# Nanobody variants against a Cupriavidus HPr domain-containing protein

The target was an HPr domain-containing protein from Cupriavidus.

Target sequence, possibly a single domain: MSSPHGLQGRRATRLTTTASQFECNIQLSSNDCAADAKNVSEVMRLSARAGLRLRIQASGPDESVALRVICALLTD

Starting nanobody, numbered sequentially: QLQLVESGGGLVQAGGSLRLSCTASGSTVIIGWFRQGPGKEREFVAVIIIMRGYTYYVDSVKGRFTISRDNAKNTLYLQMNSLKSEDTAVYYCAAEGTEDQFYFYWGKGTRVTVSS

Co-folded model of the target and the binder:
Amino acid sequence: MSSPHGLQGRRATRLTTTASQFECNIQLSSNDCAADAKNVSEVMRLSARAGLRLRIQASGPDESVALRVICALLTD
Amino acid sequence: QLQLVESGGGLVQAGGSLRLSCTASGSTVIIGWFRQGPGKEREFVAVIIIMRGYTYYVDSVKGRFTISRDNAKNTLYLQMNSLKSEDTAVYYCAAEGTEDQFYFYWGKGTRVTVSS
């Protein structure tokens, strides 16, 4: 999936705040970099650039809901 | 192309109730509500996973909001009770269609204003 905007500033905080509402582990990755979606510093360091494809992985009891909600926020 | 049309927004006093509707033009995997308040980022409110019937709410609306769906009309509802001023926002219907996995479509939004 792609986003025309990066994962910096308020978008990183929005993602992290939303991800933190879920019990599962949520990882964002791009090429050779990865970040815990619940850690704003790691998300900002991932430096997702506009147009870069991100992979989202979730593992845990609420993984399906978490994946879909996070995807919705990234594609707005 | 999945189309989503919201309705039911309006002005309501604190403590009051309002019911939002969203009609979808096709089959969905997950459908729900997001909202964006003045000067805030868009946030998750509630969703239904269609095949399992699971519902999930953001903590701030649990016990006050109820999400439900009428399969025959392909219509999603959000019953909002005990409304507070912080619920003031544009409410968006959003859904992942069955034909394009992990791609979300958004409605234009319906405005809800809660006055004290």

All structures and outcomes described here were predicted by computation, and none was measured experimentally.

## V29D+M51S+F102G

V29D+M51S+F102G was predicted to disfavor complex formation, so the starting design remained the baseline. Binder F102 had rested against target L67 and R68, whereas binder V29 only grazed R68 and binder M51 had no consistent partner. The variant could not be placed reliably, and the three effects could not be separated.

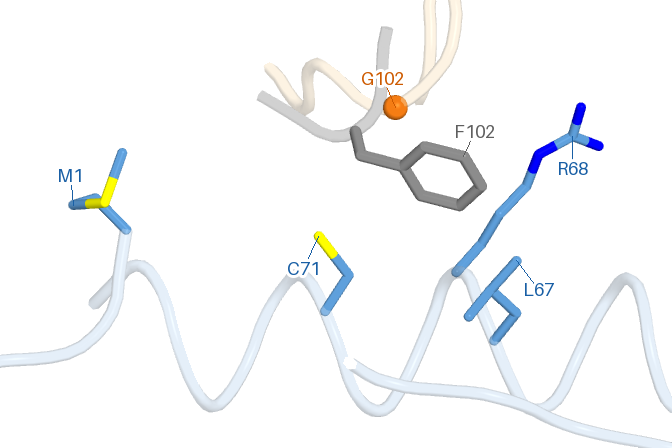
F102G is shown with the old side chain in gray, the new residue in orange, and target M1, L67, R68 and C71 in blue. Throughout, dashed lines are the polar contacts of just the one model drawn; some don't hold up in repeat predictions, and the text doesn't count them.

## F104Q

In the F104Q variant, the binder's modelled hold on the target was much weaker, and the baseline was kept. Binder F104 had lain against target R68 and A72, and glutamine yielded no dependable binding geometry. A polar amide probably substituted poorly for the ring on this helical surface.

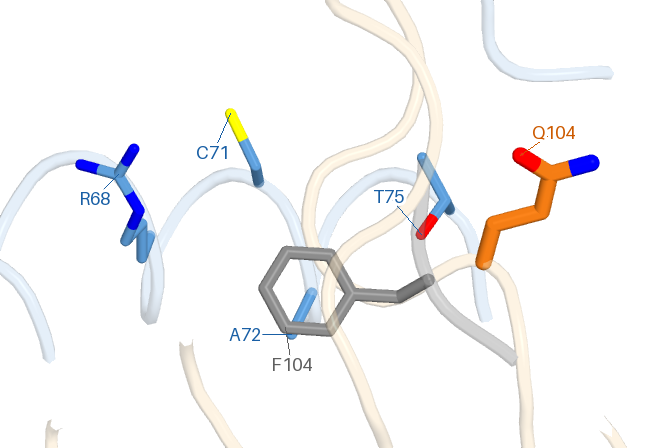
F104Q is overlaid on the earlier design's pose beside target R68, C71, A72 and T75.

## F102G

F102G alone was computed to be unfavorable and was not retained. Glycine removed the ring that had covered target L67 and R68, leaving the binder's placement uncertain. This replacement was thus sufficient for a loss without V29D or M51S.

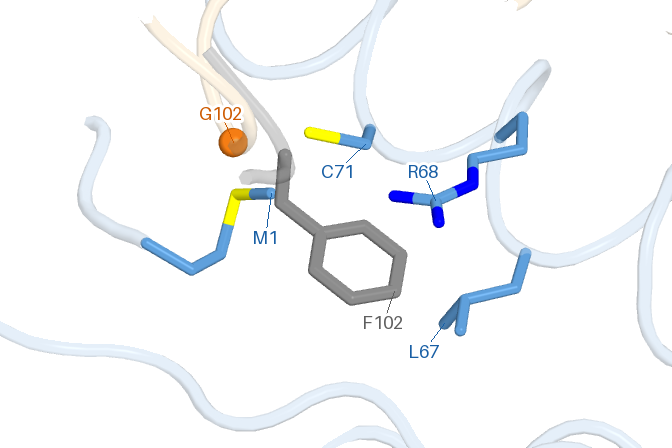
F102G is shown near target M1, L67, R68 and C71.

## F102L

Variant F102L gave a gain in predicted affinity and became the baseline. Leucine preserved the contacts with target L67 and R68 and also reached C71. Set beside the glycine result, this suggested that the site needed a nonpolar side chain and accommodated leucine's shape better than a flat ring.

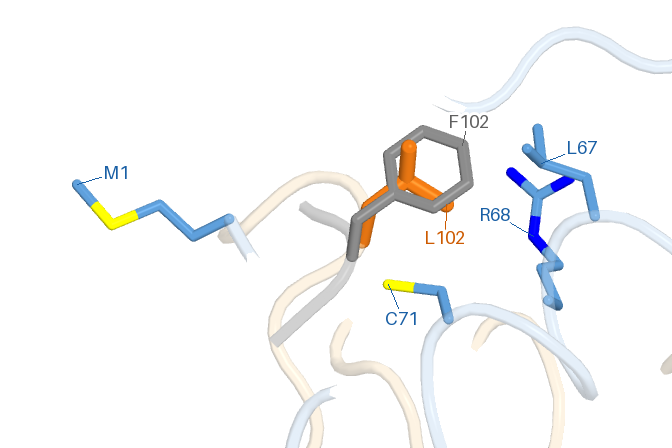
F102L is shown near target M1, L67, R68 and C71.

## Y56I

Y56I was predicted to disfavor complex formation strongly and was dropped. Binder Y56 had leaned on target V65 in the baseline, and no reliable complex emerged with isoleucine. Nonpolar character alone was apparently insufficient at this position.

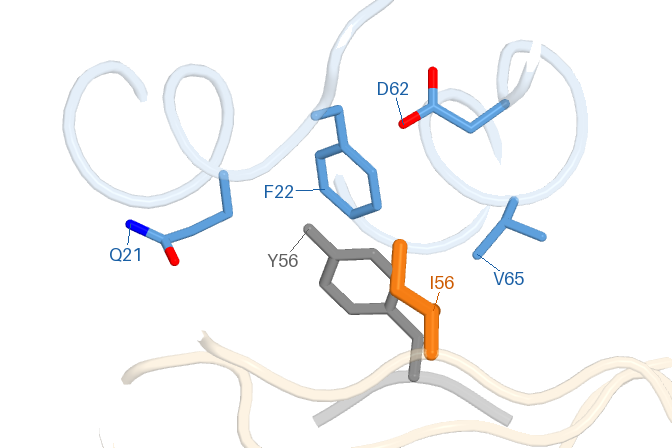
Y56I is shown with target Q21, F22, D62 and V65.

## I30D+I49L+F104D

With I30D+I49L+F104D, the binder's expected hold was much weaker, and the baseline stood. Binder I30 had contacted target R68, binder I49 target V65, and binder F104 target R68, C71 and A72. The variant had no well-defined placement. Burying two carboxylates in place of nonpolar groups may have been costly, although no single replacement could be blamed.

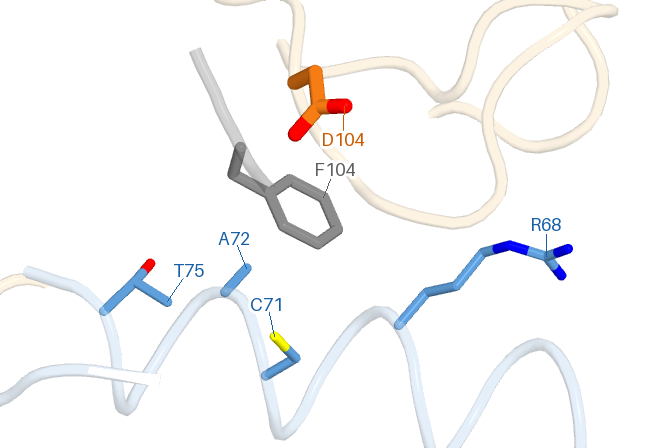
F104D is shown with target R68, C71, A72 and T75.

## V47L

V47L was unfavorable in the prediction and was discarded. Binder V47 had sat against target V69, whereas leucine met target V65, one helical turn away. The longer side chain apparently fitted less well over V69 despite its similar chemistry.

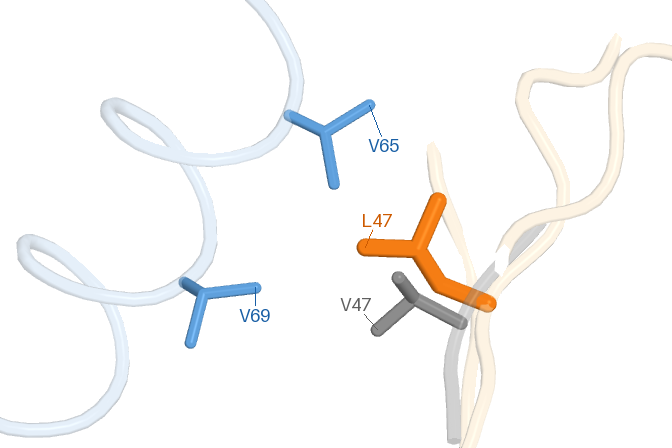
V47L is shown beside target V65 and V69.

## I30E

Variant I30E produced a large loss of predicted affinity and was not carried forward. Binder I30 had rested on target R68, and with glutamate the complex was poorly defined. Although glutamate can pair with arginine, this position seemed to need nonpolar contact with that side chain instead.

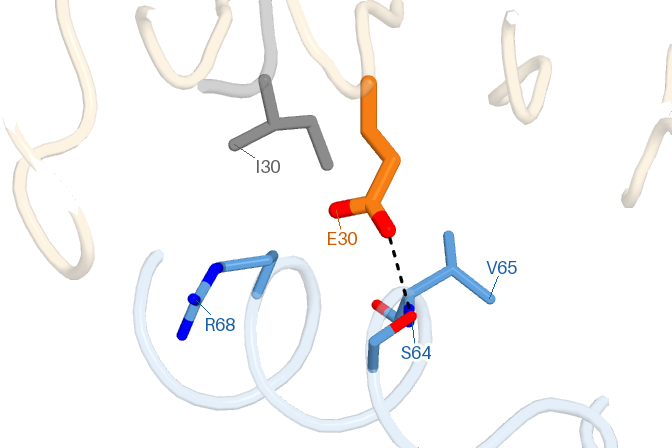
I30E is shown with target S64, V65 and R68.

## I49D

I49D was predicted to favor complex formation and joined F102L in the baseline. Isoleucine had contacted target V65, while aspartate only brushed target S64. Elsewhere, binder I30 reached target V65, binder Y56 met target D62, and binder E41 formed a salt bridge with target R10, although binder F104 lost target C71. The benefit may have come from this wider resettling, since the aspartate itself made little contact.

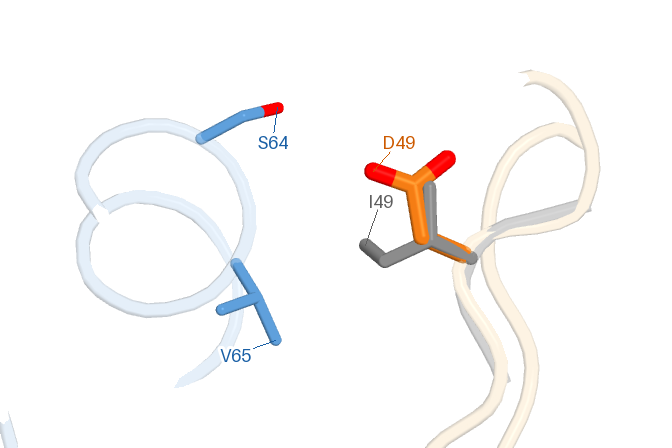
I49D is shown beside target S64 and V65.

## I30F

In the I30F variant, the binder's modelled hold was stronger, and the replacement was retained. Phenylalanine met the same target residues as isoleucine, V65 and R68, perhaps covering them more fully with its broad face. Binder D49 gained a hydrogen bond to target S64, and binder R42 and F44 reached target L73 and Q21, respectively. In exchange, binder F34 lost target V69, binder Y56 lost target D62, and binder E41 lost its salt bridge to target R14.

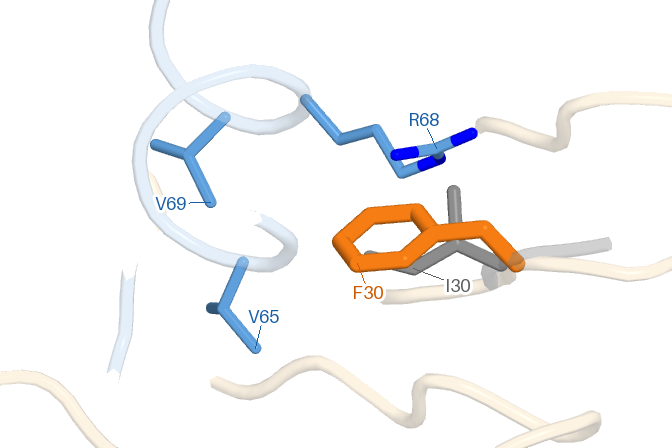
I30F is shown with target V65, R68 and V69.

## L102F

The reversion L102F was computed to be unfavorable, so leucine stayed. Both side chains contacted target L67 and R68, leaving the difference unexplained locally. Farther away, binder Y56 gained contact with target D62 but lost a hydrogen bond to the backbone of target Q21. The preference for leucine thus held in a second background.

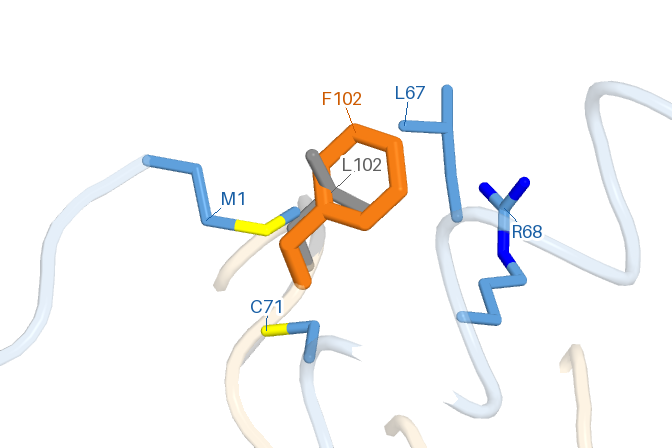
L102F is shown near target M1, L67, R68 and C71.

## D49E+Y54F+Y56T

Variant D49E+Y54F+Y56T gave a gain in predicted affinity, and all three replacements entered the baseline. Binder E49 kept the hydrogen bond to target S64 and added contact with V65, plausibly through its extra methylene group. Binder Y54 had touched target V65, but F54 had no stable partner. Binder T56 remained against target F22 while giving up tyrosine's contact with V65 and its hydrogen bond to the Q21 backbone.

Binder F30 also reached target V69, whereas binder R42 left target L73 and D76, and binder R52 lost its hydrogen bond to target S64. No replacement could be credited individually, but tyrosine at binder position 56 was evidently dispensable in this combination.

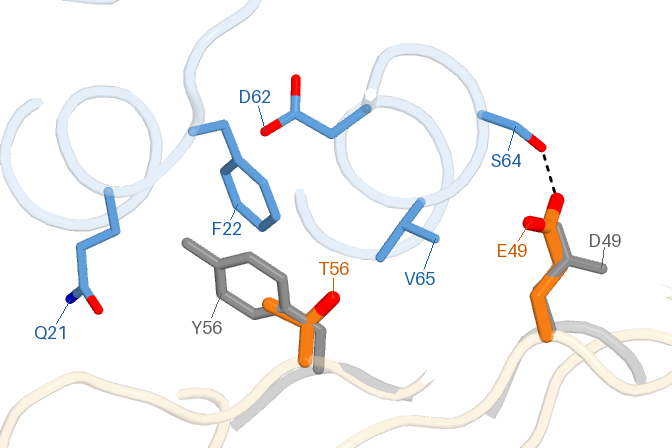
Y56T and D49E are shown with target Q21, F22, D62, S64 and V65.

## E49I+T56Y+F104W

E49I+T56Y+F104W was predicted to disfavor complex formation strongly and was rejected. Binder E49 had engaged target S64 and V65, binder T56 target F22, and binder F104 target R68, C71 and A72. No trustworthy arrangement was obtained for the variant. Isoleucine could not preserve the side-chain hydrogen bond to S64, and tryptophan may have crowded the helix, but neither effect was isolated.

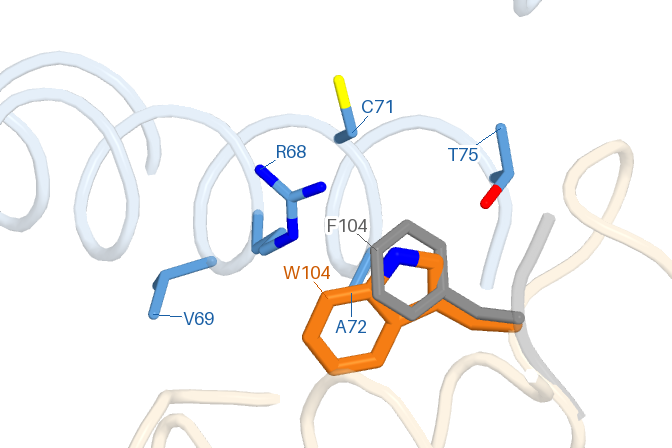
F104W is overlaid on the earlier design's pose beside target R68, V69, C71, A72 and T75.

## R52N

In the R52N variant, the binder's expected hold was essentially unchanged, and the baseline kept arginine. Binder R52 had only skimmed target S64, and asparagine made no persistent contact, consistent with a peripheral position.

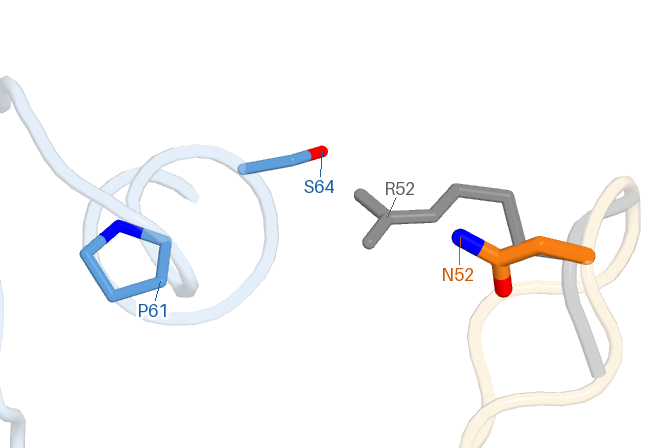
R52N is shown near target P61 and S64.

## T56S+E96T+L102V

T56S+E96T+L102V was computed to be highly unfavorable and was set aside. Binder T56 had touched target F22, binder E96 had formed a salt bridge with target R68, and binder L102 had covered target L67, R68 and C71. With all three shortened, the binder's position became uncertain. Loss of the charge pair, reduced nonpolar contact or both could have been responsible.

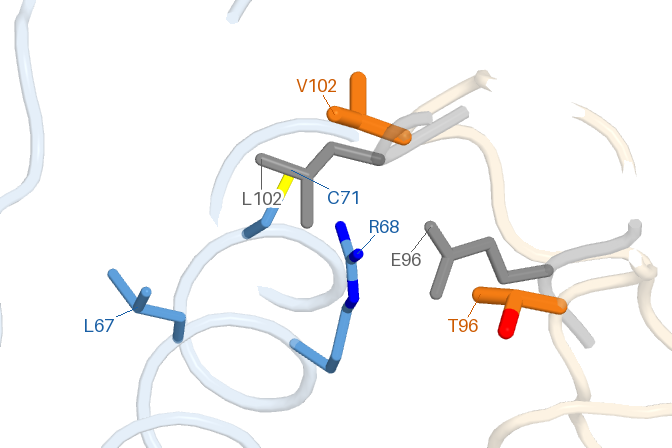
L102V and E96T are shown with target L67, R68 and C71.

## L102I

Variant L102I showed a large loss of predicted affinity, and leucine was retained. Isoleucine sustained none of leucine's contacts with target L67, R68 and C71, and a new salt bridge from binder E49 to target R68 did not compensate. Because the two residues are isomers, shape was the probable cause, with branching next to the backbone perhaps keeping isoleucine off the helix.

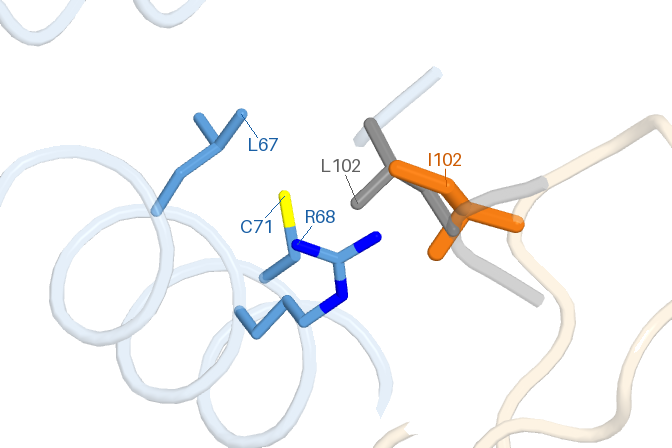
L102I is shown with target L67, R68 and C71.

## I30F+I49E+Y54F+Y56T+F102L

The best design overall carried these five replacements. It ranked far above the starting nanobody, and its interface was predicted with confidence.

Final sequence: QLQLVESGGGLVQAGGSLRLSCTASGSTVFIGWFRQGPGKEREFVAVIEIMRGFTTYVDSVKGRFTISRDNAKNTLYLQMNSLKSEDTAVYYCAAEGTEDQLYFYWGKGTRVTVSS

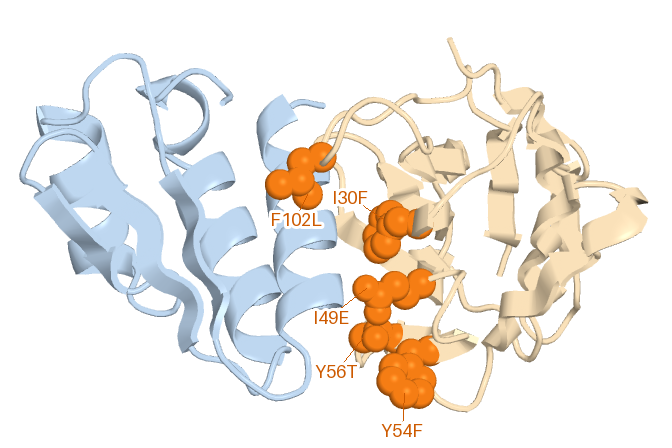
The whole final complex is shown with the target in pale blue, the binder in pale orange, and side chains differing from the start as orange spheres.

The predictions favored closely fitted nonpolar side chains along the target helix spanning S64 to L73. On the binder, these were phenylalanine at position 30 over target R68 and V69, valine at 47 over V69, leucine at 102 over L67, R68 and C71, and phenylalanine at 104 over R68, C71 and A72. An acidic residue was preferred at binder position 49, beside target S64, and threonine at binder position 56 was accommodated against target F22 when accompanied by binder E49 and F54. Binder F34, F44 and W106 supplied further aromatic contact, while salt bridges joined binder E96 to target R68 and binder E41 to target R10 and R11, although none of these five was varied alone.

The predictions argued against an acidic residue at binder position 30, glutamine at 104, and glycine or phenylalanine at 102. Aspartate and tryptophan at 104 were seen only in unfavorable combinations. Nonpolar character without the matching shape also appeared insufficient, as leucine at 47 and isoleucine at 56 or 102 each lowered predicted affinity.